Nanobody design against a Noctuidae salivary secreted peptide

This site on a salivary secreted peptide from noctuid moths posed a problem of mixed chemistry. A largely hydrophobic loop, rich in aromatic rings, ran between strands bearing arginines, so a nanobody had to cover a greasy surface while accommodating positive charge on either side. All structures and binding effects here were predictions, never measured, and may be mistaken.

Target sequence: MRTSSIAILLCLIGAACSQSHDLVIGQAQYGDVIVYKADEVRYGFPFIVRQSILEYPEQGQKNYAYIKAIYIKDNDRDGTGGYPSISAGGVGQRFVKIKLKSQRGSGLNFTVTIYGRYV

Starting nanobody: QVQLQESGGGLVQAGDSLRLSCAASGRNIRIYMGGWFRQAPGKEREFVAASDDETYYADSVKGRFTISRNNAKNTVYLQMNSLKPEDTAVYYCVALVVPRGWKPGDKPPSLYWGQGTQVTVSS

Predicted starting complex, target first:
Amino acid sequence: MRTSSIAILLCLIGAACSQSHDLVIGQAQYGDVIVYKADEVRYGFPFIVRQSILEYPEQGQKNYAYIKAIYIKDNDRDGTGGYPSISAGGVGQRFVKIKLKSQRGSGLNFTVTIYGRYV
Amino acid sequence: QVQLQESGGGLVQAGDSLRLSCAASGRNIRIYMGGWFRQAPGKEREFVAASDDETYYADSVKGRFTISRNNAKNTVYLQMNSLKPEDTAVYYCVALVVPRGWKPGDKPPSLYWGQGTQVTVSS
């Protein structure tokens, strides 16, 4: 069974539980390059669910690379992490649309790294 | 020391308008994100509106209330049009406040609440 390159903490005992809010798709290999890297930070506000949509390529840009890996790291390690997802495209495609959604009242703090390969 | 002070509340009739203001006071600070909650007697405090680079409204006020702000004055506004008796409540300002010059990666914003201003809408 292939192990993800992110750390996943499973709740083994009910006394403390920390779940990974990271998302790792694909695996970067020799010859792949970073084609997109961004930090997405939104601070929490009472009652509000924060949401961000990240697109690669960004509006107005052309992309000649195929996506090989997508690493979405949630920098909130205290149980207030959000929920990353891929809503379109992704690994094996030349585009991706990423949705980041917070817990209610919490913020977003993600680092998104996309590896691609030019052919 | 940061303080939020609401103003503009009062007694009005149904259909009237009011504009609430919330001024943040303190040395070298700015509002990063501001909003409004309200609490009617015997009810829980409920969300009304908030604004950063987007705006957010409770369904009960959409189309009638508009949130805005003046960054030079460190002030958040709530324009309340077409007021109804069910809008009667104490309105509380809430804001995330940062030092001027603050950048992402610095100390996280601090959250502050105002003391509230009464809005009473008569039939």

Residues were numbered sequentially along each chain, not by an antibody scheme. The target's loop ran from Tyr43 to Val49, flanked by Val41, Arg42, Arg50 and Gln51. Every mutation was in the nanobody, and each variant was built on and compared with the incumbent, the best design so far.

The first variant changed CDR3: Trp102 to Asp, Pro104 to Leu and Lys107 to Met. The tryptophan had rested against target Tyr43, the proline had grazed it, and the lysine had lacked a steady partner. The calculation favored the variant, which became the incumbent. Asp102 made no lasting contact, but Leu104 reached target Val41 and Tyr43, while the backbones of binder Gly105 and Met107 hydrogen-bonded to that tyrosine. Binder Tyr32 also bonded to its backbone. A closer fit around Tyr43 probably outweighed losing the tryptophan, though no single mutation could be credited.

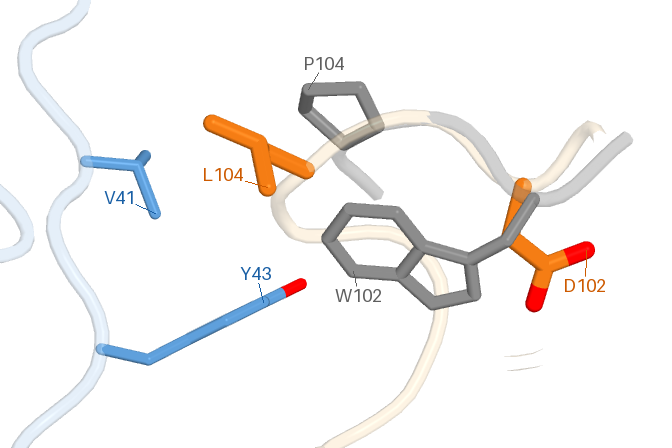
Pro104 to Leu and Trp102 to Asp near target Val41 and Tyr43, with old side chains gray, new ones orange and target residues blue. Throughout, dashed lines are the polar contacts of just the one model drawn; some don't hold up in repeat predictions, and the text doesn't count them.

Next came Tyr32 to Phe in CDR1, with Asp106 to Ser and Pro109 to Glu in CDR3. All had touched target Tyr43, Asp106 only faintly. The variant ranked worse. Phe32 kept the ring contact but had no hydroxyl to offer, Ser106 lost touch and Glu109 only skimmed the loop. The hydrogen bonds from binder positions 32, 105 and 107 vanished, a plausible cause.

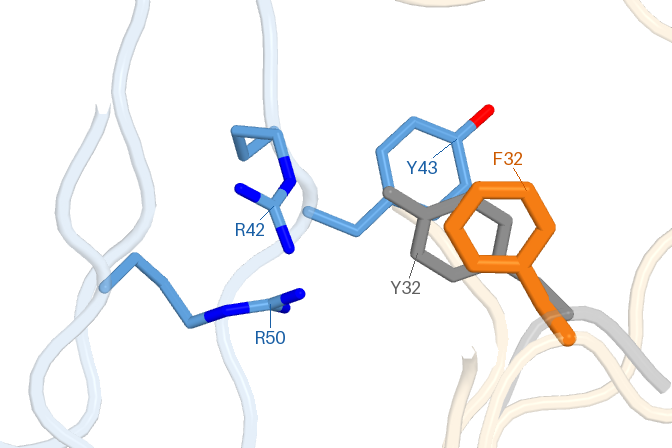
Tyr32 to Phe beside target Arg42, Tyr43 and Arg50.

Ile29 to Phe in CDR1 was paired with Asp52 to Gly in CDR2. The isoleucine had no steady contact, whereas the aspartate had formed salt bridges with target Arg42 and Arg50. The modelled interface improved, and both mutations were kept. Neither new residue engaged the target, but binder Tyr32, Met33 and Tyr56 now met Arg50, the tyrosines through hydrogen bonds. Removing the aspartate may have let that arginine settle among other partners.

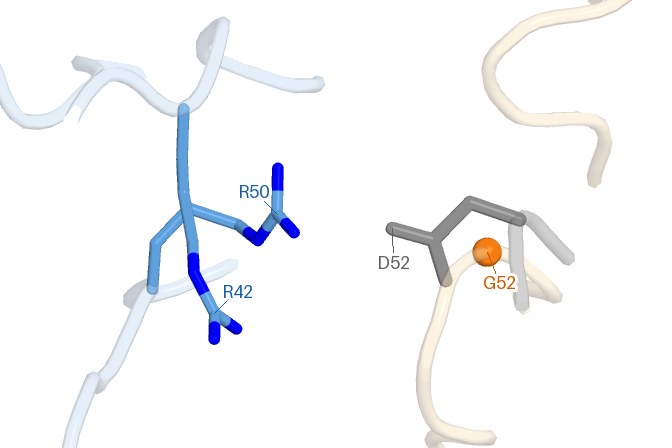
Asp52 to Gly near target Arg42 and Arg50.

Tyr56 to Gln in CDR2 came with Gly105 to Asn. The tyrosine had lain against target Ile48 and bonded to Arg50, and the glycine's backbone had bonded to target Tyr43. This variant was inferior by the score. Gln56 still reached Ile48, but both bonds went, as did that of binder Met107. Glutamine was probably a poorer hydrophobic partner, and the CDR3 turn may have needed glycine's flexibility.

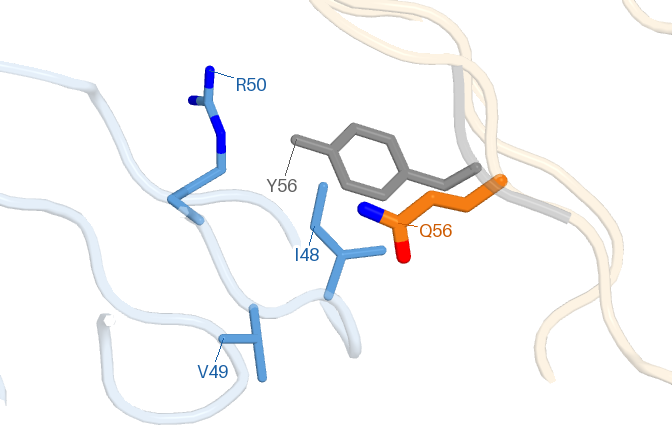
Tyr56 to Gln beside target Ile48, Val49 and Arg50.

Gly34 to Pro in CDR1 and Leu96 to Met in CDR3 altered residues that had met target Phe45, the glycine only lightly. The calculation strongly disfavored the pair. Met96 touched target Gly44 and Phe45, but binder Ala50, Tyr56 and Val98 lost contacts. Proline may have strained the backbone, or methionine may have fitted less snugly.

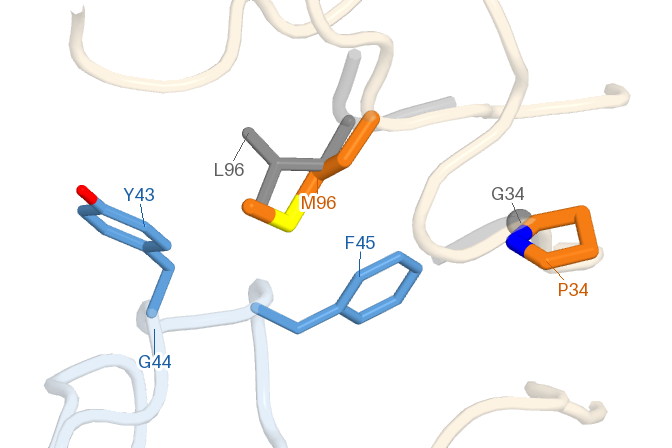
Leu96 to Met and Gly34 to Pro near target Tyr43, Gly44 and Phe45.

Within CDR2, Tyr56 to Phe was combined with Ala58 to Gly. The tyrosine had contacted target Ile48 and Arg50, while the alanine had no regular partner. The variant ranked better and became the incumbent. Phe56 stayed against Ile48 without the hydrogen bond, Gly58 made no steady contact, and binder Glu54 gained a salt bridge to Arg50. The ring thus seemed to matter more than its hydroxyl, although Gly58 may have contributed indirectly.

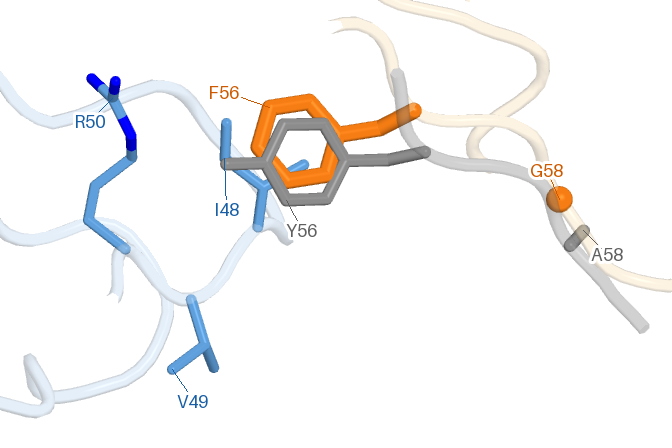
Tyr56 to Phe and Ala58 to Gly near target Ile48, Val49 and Arg50.

Leu96 to Tyr and Pro109 to Gln replaced residues lying against target Phe45 and Tyr43, respectively. The modelled interface deteriorated sharply. Both positions kept their partners, and Tyr96 also reached Tyr43, but binder Tyr32 lost its hydrogen bonds and Leu104 left target Val41. Extra bulk or a less rigid CDR3 may have displaced these neighbors.

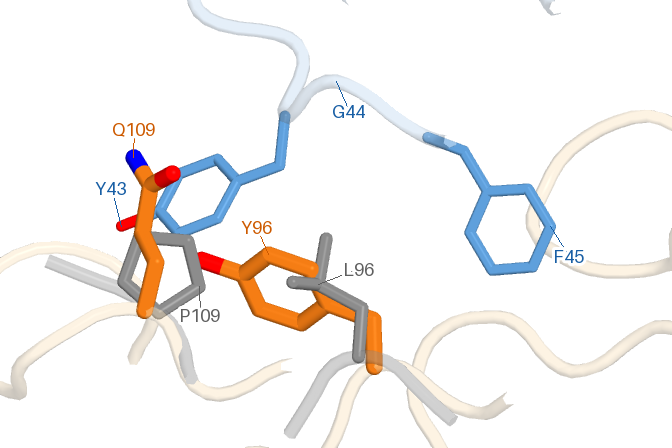
Leu96 to Tyr and Pro109 to Gln beside target Tyr43, Gly44 and Phe45.

Another variant carried Tyr32 to Asp and Phe56 to Leu. The tyrosine had linked target Tyr43 and Arg50, and the phenylalanine had covered target Ile48. It ranked far worse. Asp32 formed a salt bridge with Arg50 but abandoned Tyr43, and binder Glu54 lost its own bridge to Arg50. Leu56 touched target Phe47 and Ile48. The new charge apparently just replaced an existing ion pair, at the price of aromatic contact.

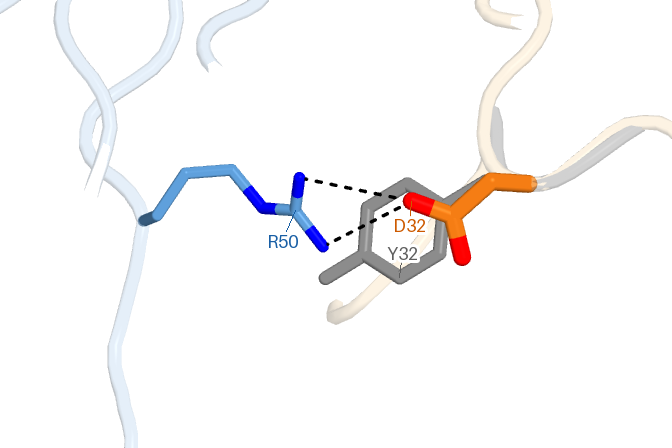
Tyr32 to Asp near target Arg50, with the old binder superimposed on the new pose.

Phe56 to Leu was also tried with Leu96 to Gly, at positions that had contacted target Ile48 and Phe45, respectively. The result was much inferior by the score. Leu56 retained Ile48, but Gly96 scarcely reached Phe45, and binder Tyr32 traded its usual bonds for one to target Gly44. Deleting the leucine side chain probably left a hollow that neighbors filled poorly.

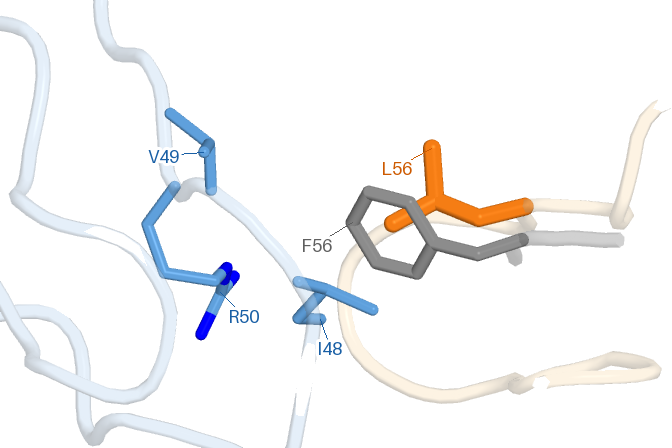
Phe56 to Leu beside target Ile48, Val49 and Arg50.

In CDR3, Gly105 to Glu accompanied Leu111 to Tyr. The glycine had bonded to target Tyr43, and the leucine had sat against target Pro46. The calculation heavily disfavored this variant. Tyr111 added a bond to the target Gly44 backbone and contact with Phe45, but Glu105 merely brushed Tyr43, and binder Tyr32 and Leu104 lost contacts. The local gain seemed to come at the expense of the surrounding fit.

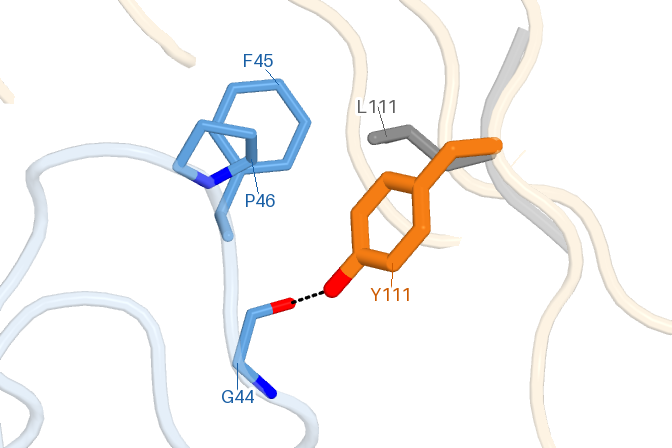
Leu111 to Tyr near target Gly44, Phe45 and Pro46.

Leu111 to Tyr returned with Glu54 to Tyr, which replaced a side chain bridging target Arg42 and Arg50. This combination ranked far worse. Tyr111 again bonded to target Gly44, while Tyr54 only grazed target Gln51. Losing the salt bridges was a likely cost, though the ring at 111 may have shared the blame.

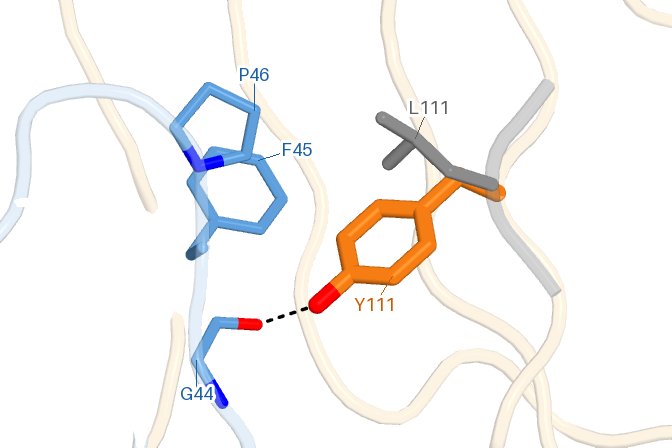
Leu111 to Tyr, from the variant with Tyr54, near target Gly44, Phe45 and Pro46.

Pro109 to Tyr and Leu111 to Phe put aromatic rings where smaller residues had met target Tyr43 and Pro46. The modelled interface deteriorated greatly. Both contacts persisted and Phe111 added target Phe45, yet binder Tyr32 lost its hydrogen bonds and Leu104 slipped off target Val41. Crowding was a plausible explanation.

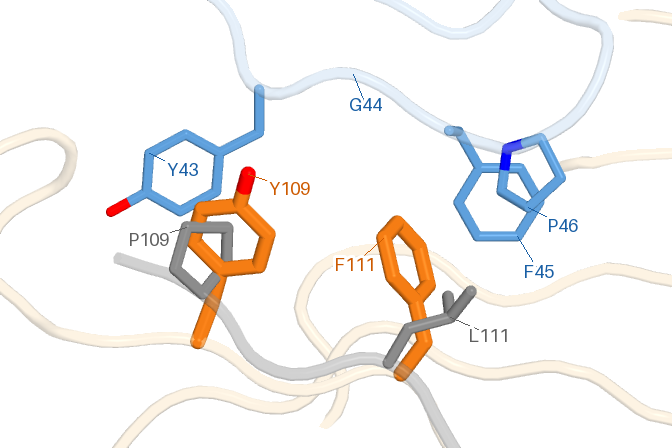
Leu111 to Phe and Pro109 to Tyr beside target Tyr43, Gly44, Phe45 and Pro46.

Gly35 to Phe in CDR1 was joined with Leu96 to Ser. Both old residues had bordered target Phe45, the glycine marginally. The variant was far inferior by the score. Its placement on the target was too uncertain for contacts to be read. A bulky ring and a small polar residue may together have spoiled the space for Phe45.

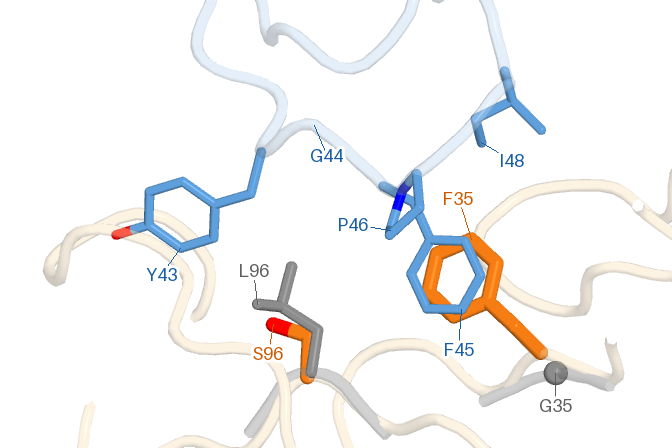
Leu96 to Ser and Gly35 to Phe, overlaid on the earlier design's pose, near target Tyr43, Phe45 and Ile48.

Tyr32 to Asn and Glu54 to Asn replaced partners of target Arg50 that had also held Tyr43 and Arg42, respectively. The calculation disfavored them by a wide margin. Asn32 kept only a bond to Arg50, Asn54 had no steady contact, and CDR3 lost several of its contacts. Short neutral amides apparently could replace neither the ring nor the charge.

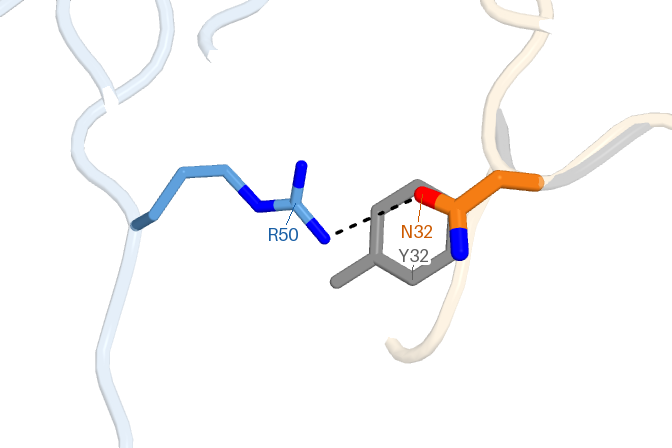
Tyr32 to Asn near target Arg50, with the old binder superimposed on the new pose.

Tyr32 to Pro, Asp53 to Leu and Leu104 to Arg were made together. The tyrosine had held target Tyr43 and Arg50, the aspartate had paired with Arg50, and the leucine had covered target Val41 and Tyr43. The variant ranked much worse. Pro32 still touched Tyr43, but Leu53 and Arg104 found no stable partners, and the hydrogen bonds around Tyr43 disappeared. Removing an acid and adding a base probably suited this arginine-flanked site poorly.

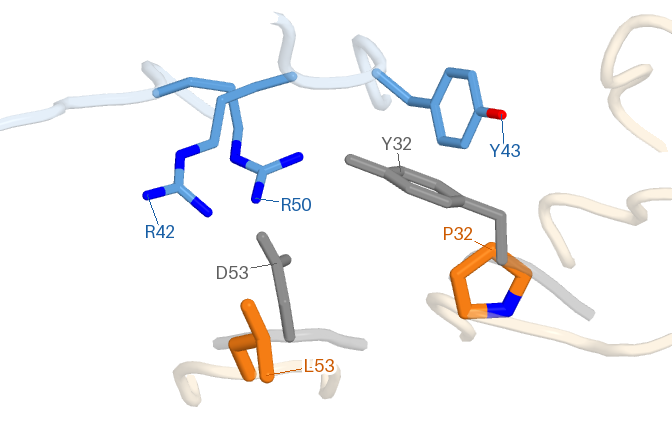
Tyr32 to Pro and Asp53 to Leu near target Arg42, Tyr43 and Arg50.

Gly34 to Ile and Leu96 to Tyr enlarged residues beside target Phe45, which the glycine had only skimmed. The modelled interface deteriorated markedly. Ile34 gained nothing and Tyr96 added target Gly44, while binder Gly105 and Met107 lost their bonds to target Tyr43. The added volume may have shifted the target loop.

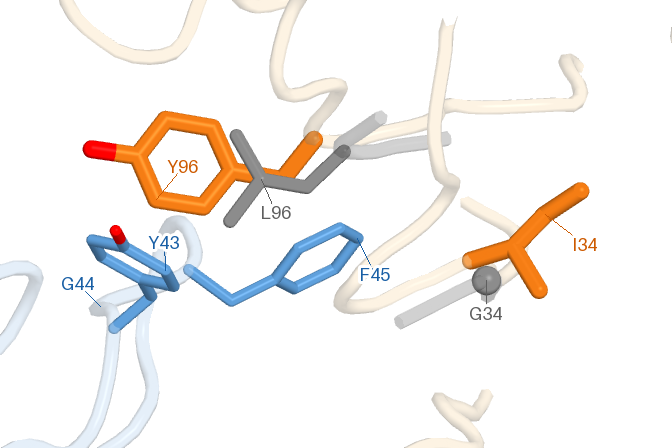
Leu96 to Tyr and Gly34 to Ile beside target Tyr43, Gly44 and Phe45.

The best design overall was the incumbent carrying Ile29 to Phe, Asp52 to Gly, Tyr56 to Phe, Ala58 to Gly, Trp102 to Asp, Pro104 to Leu and Lys107 to Met. It ranked far better than the start, and its interface was predicted with confidence.

Final nanobody: QVQLQESGGGLVQAGDSLRLSCAASGRNFRIYMGGWFRQAPGKEREFVAASGDETFYGDSVKGRFTISRNNAKNTVYLQMNSLKPEDTAVYYCVALVVPRGDKLGDMPPSLYWGQGTQVTVSS

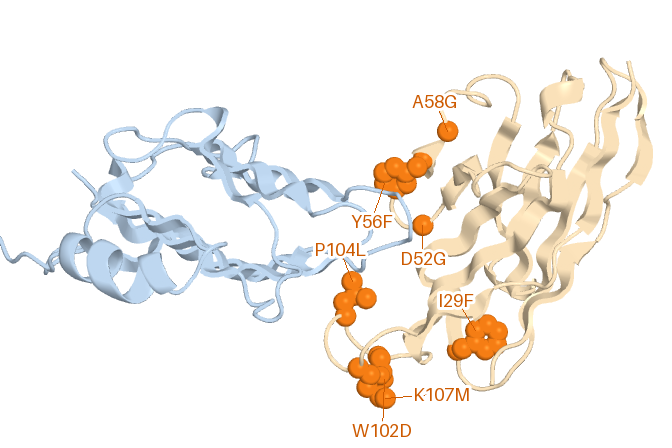
The whole final complex, with the target pale blue, the binder pale orange and side chains that differ from the start as orange spheres.

The predictions favored a binder that enclosed target Tyr43, using a tyrosine at 32 for both ring contact and hydrogen bonding, hydrophobic Val98, Leu104 and Pro109, and backbone bonds from Gly105 and Met107. Target Phe45 and Pro46 were best met by moderate aliphatic side chains, notably binder Leu96 and Leu111. Binder framework residues Phe37 and Phe47 covered target Phe47, and a phenylalanine at 56 suited target Ile48. The target's arginines paired with binder acids at 53 and 54, while the acid at 52 was dispensable.

Because mutations always came in groups, the cautions were inferences. The predictions argued against replacing binder Tyr32 or Leu96, putting aromatic rings at 111, replacing Pro109, filling in the glycines at 34, 35 and 105, or neutralizing 53 and 54. New local contacts were generally disfavored when they came with a loosened hold on target Tyr43 and Arg50.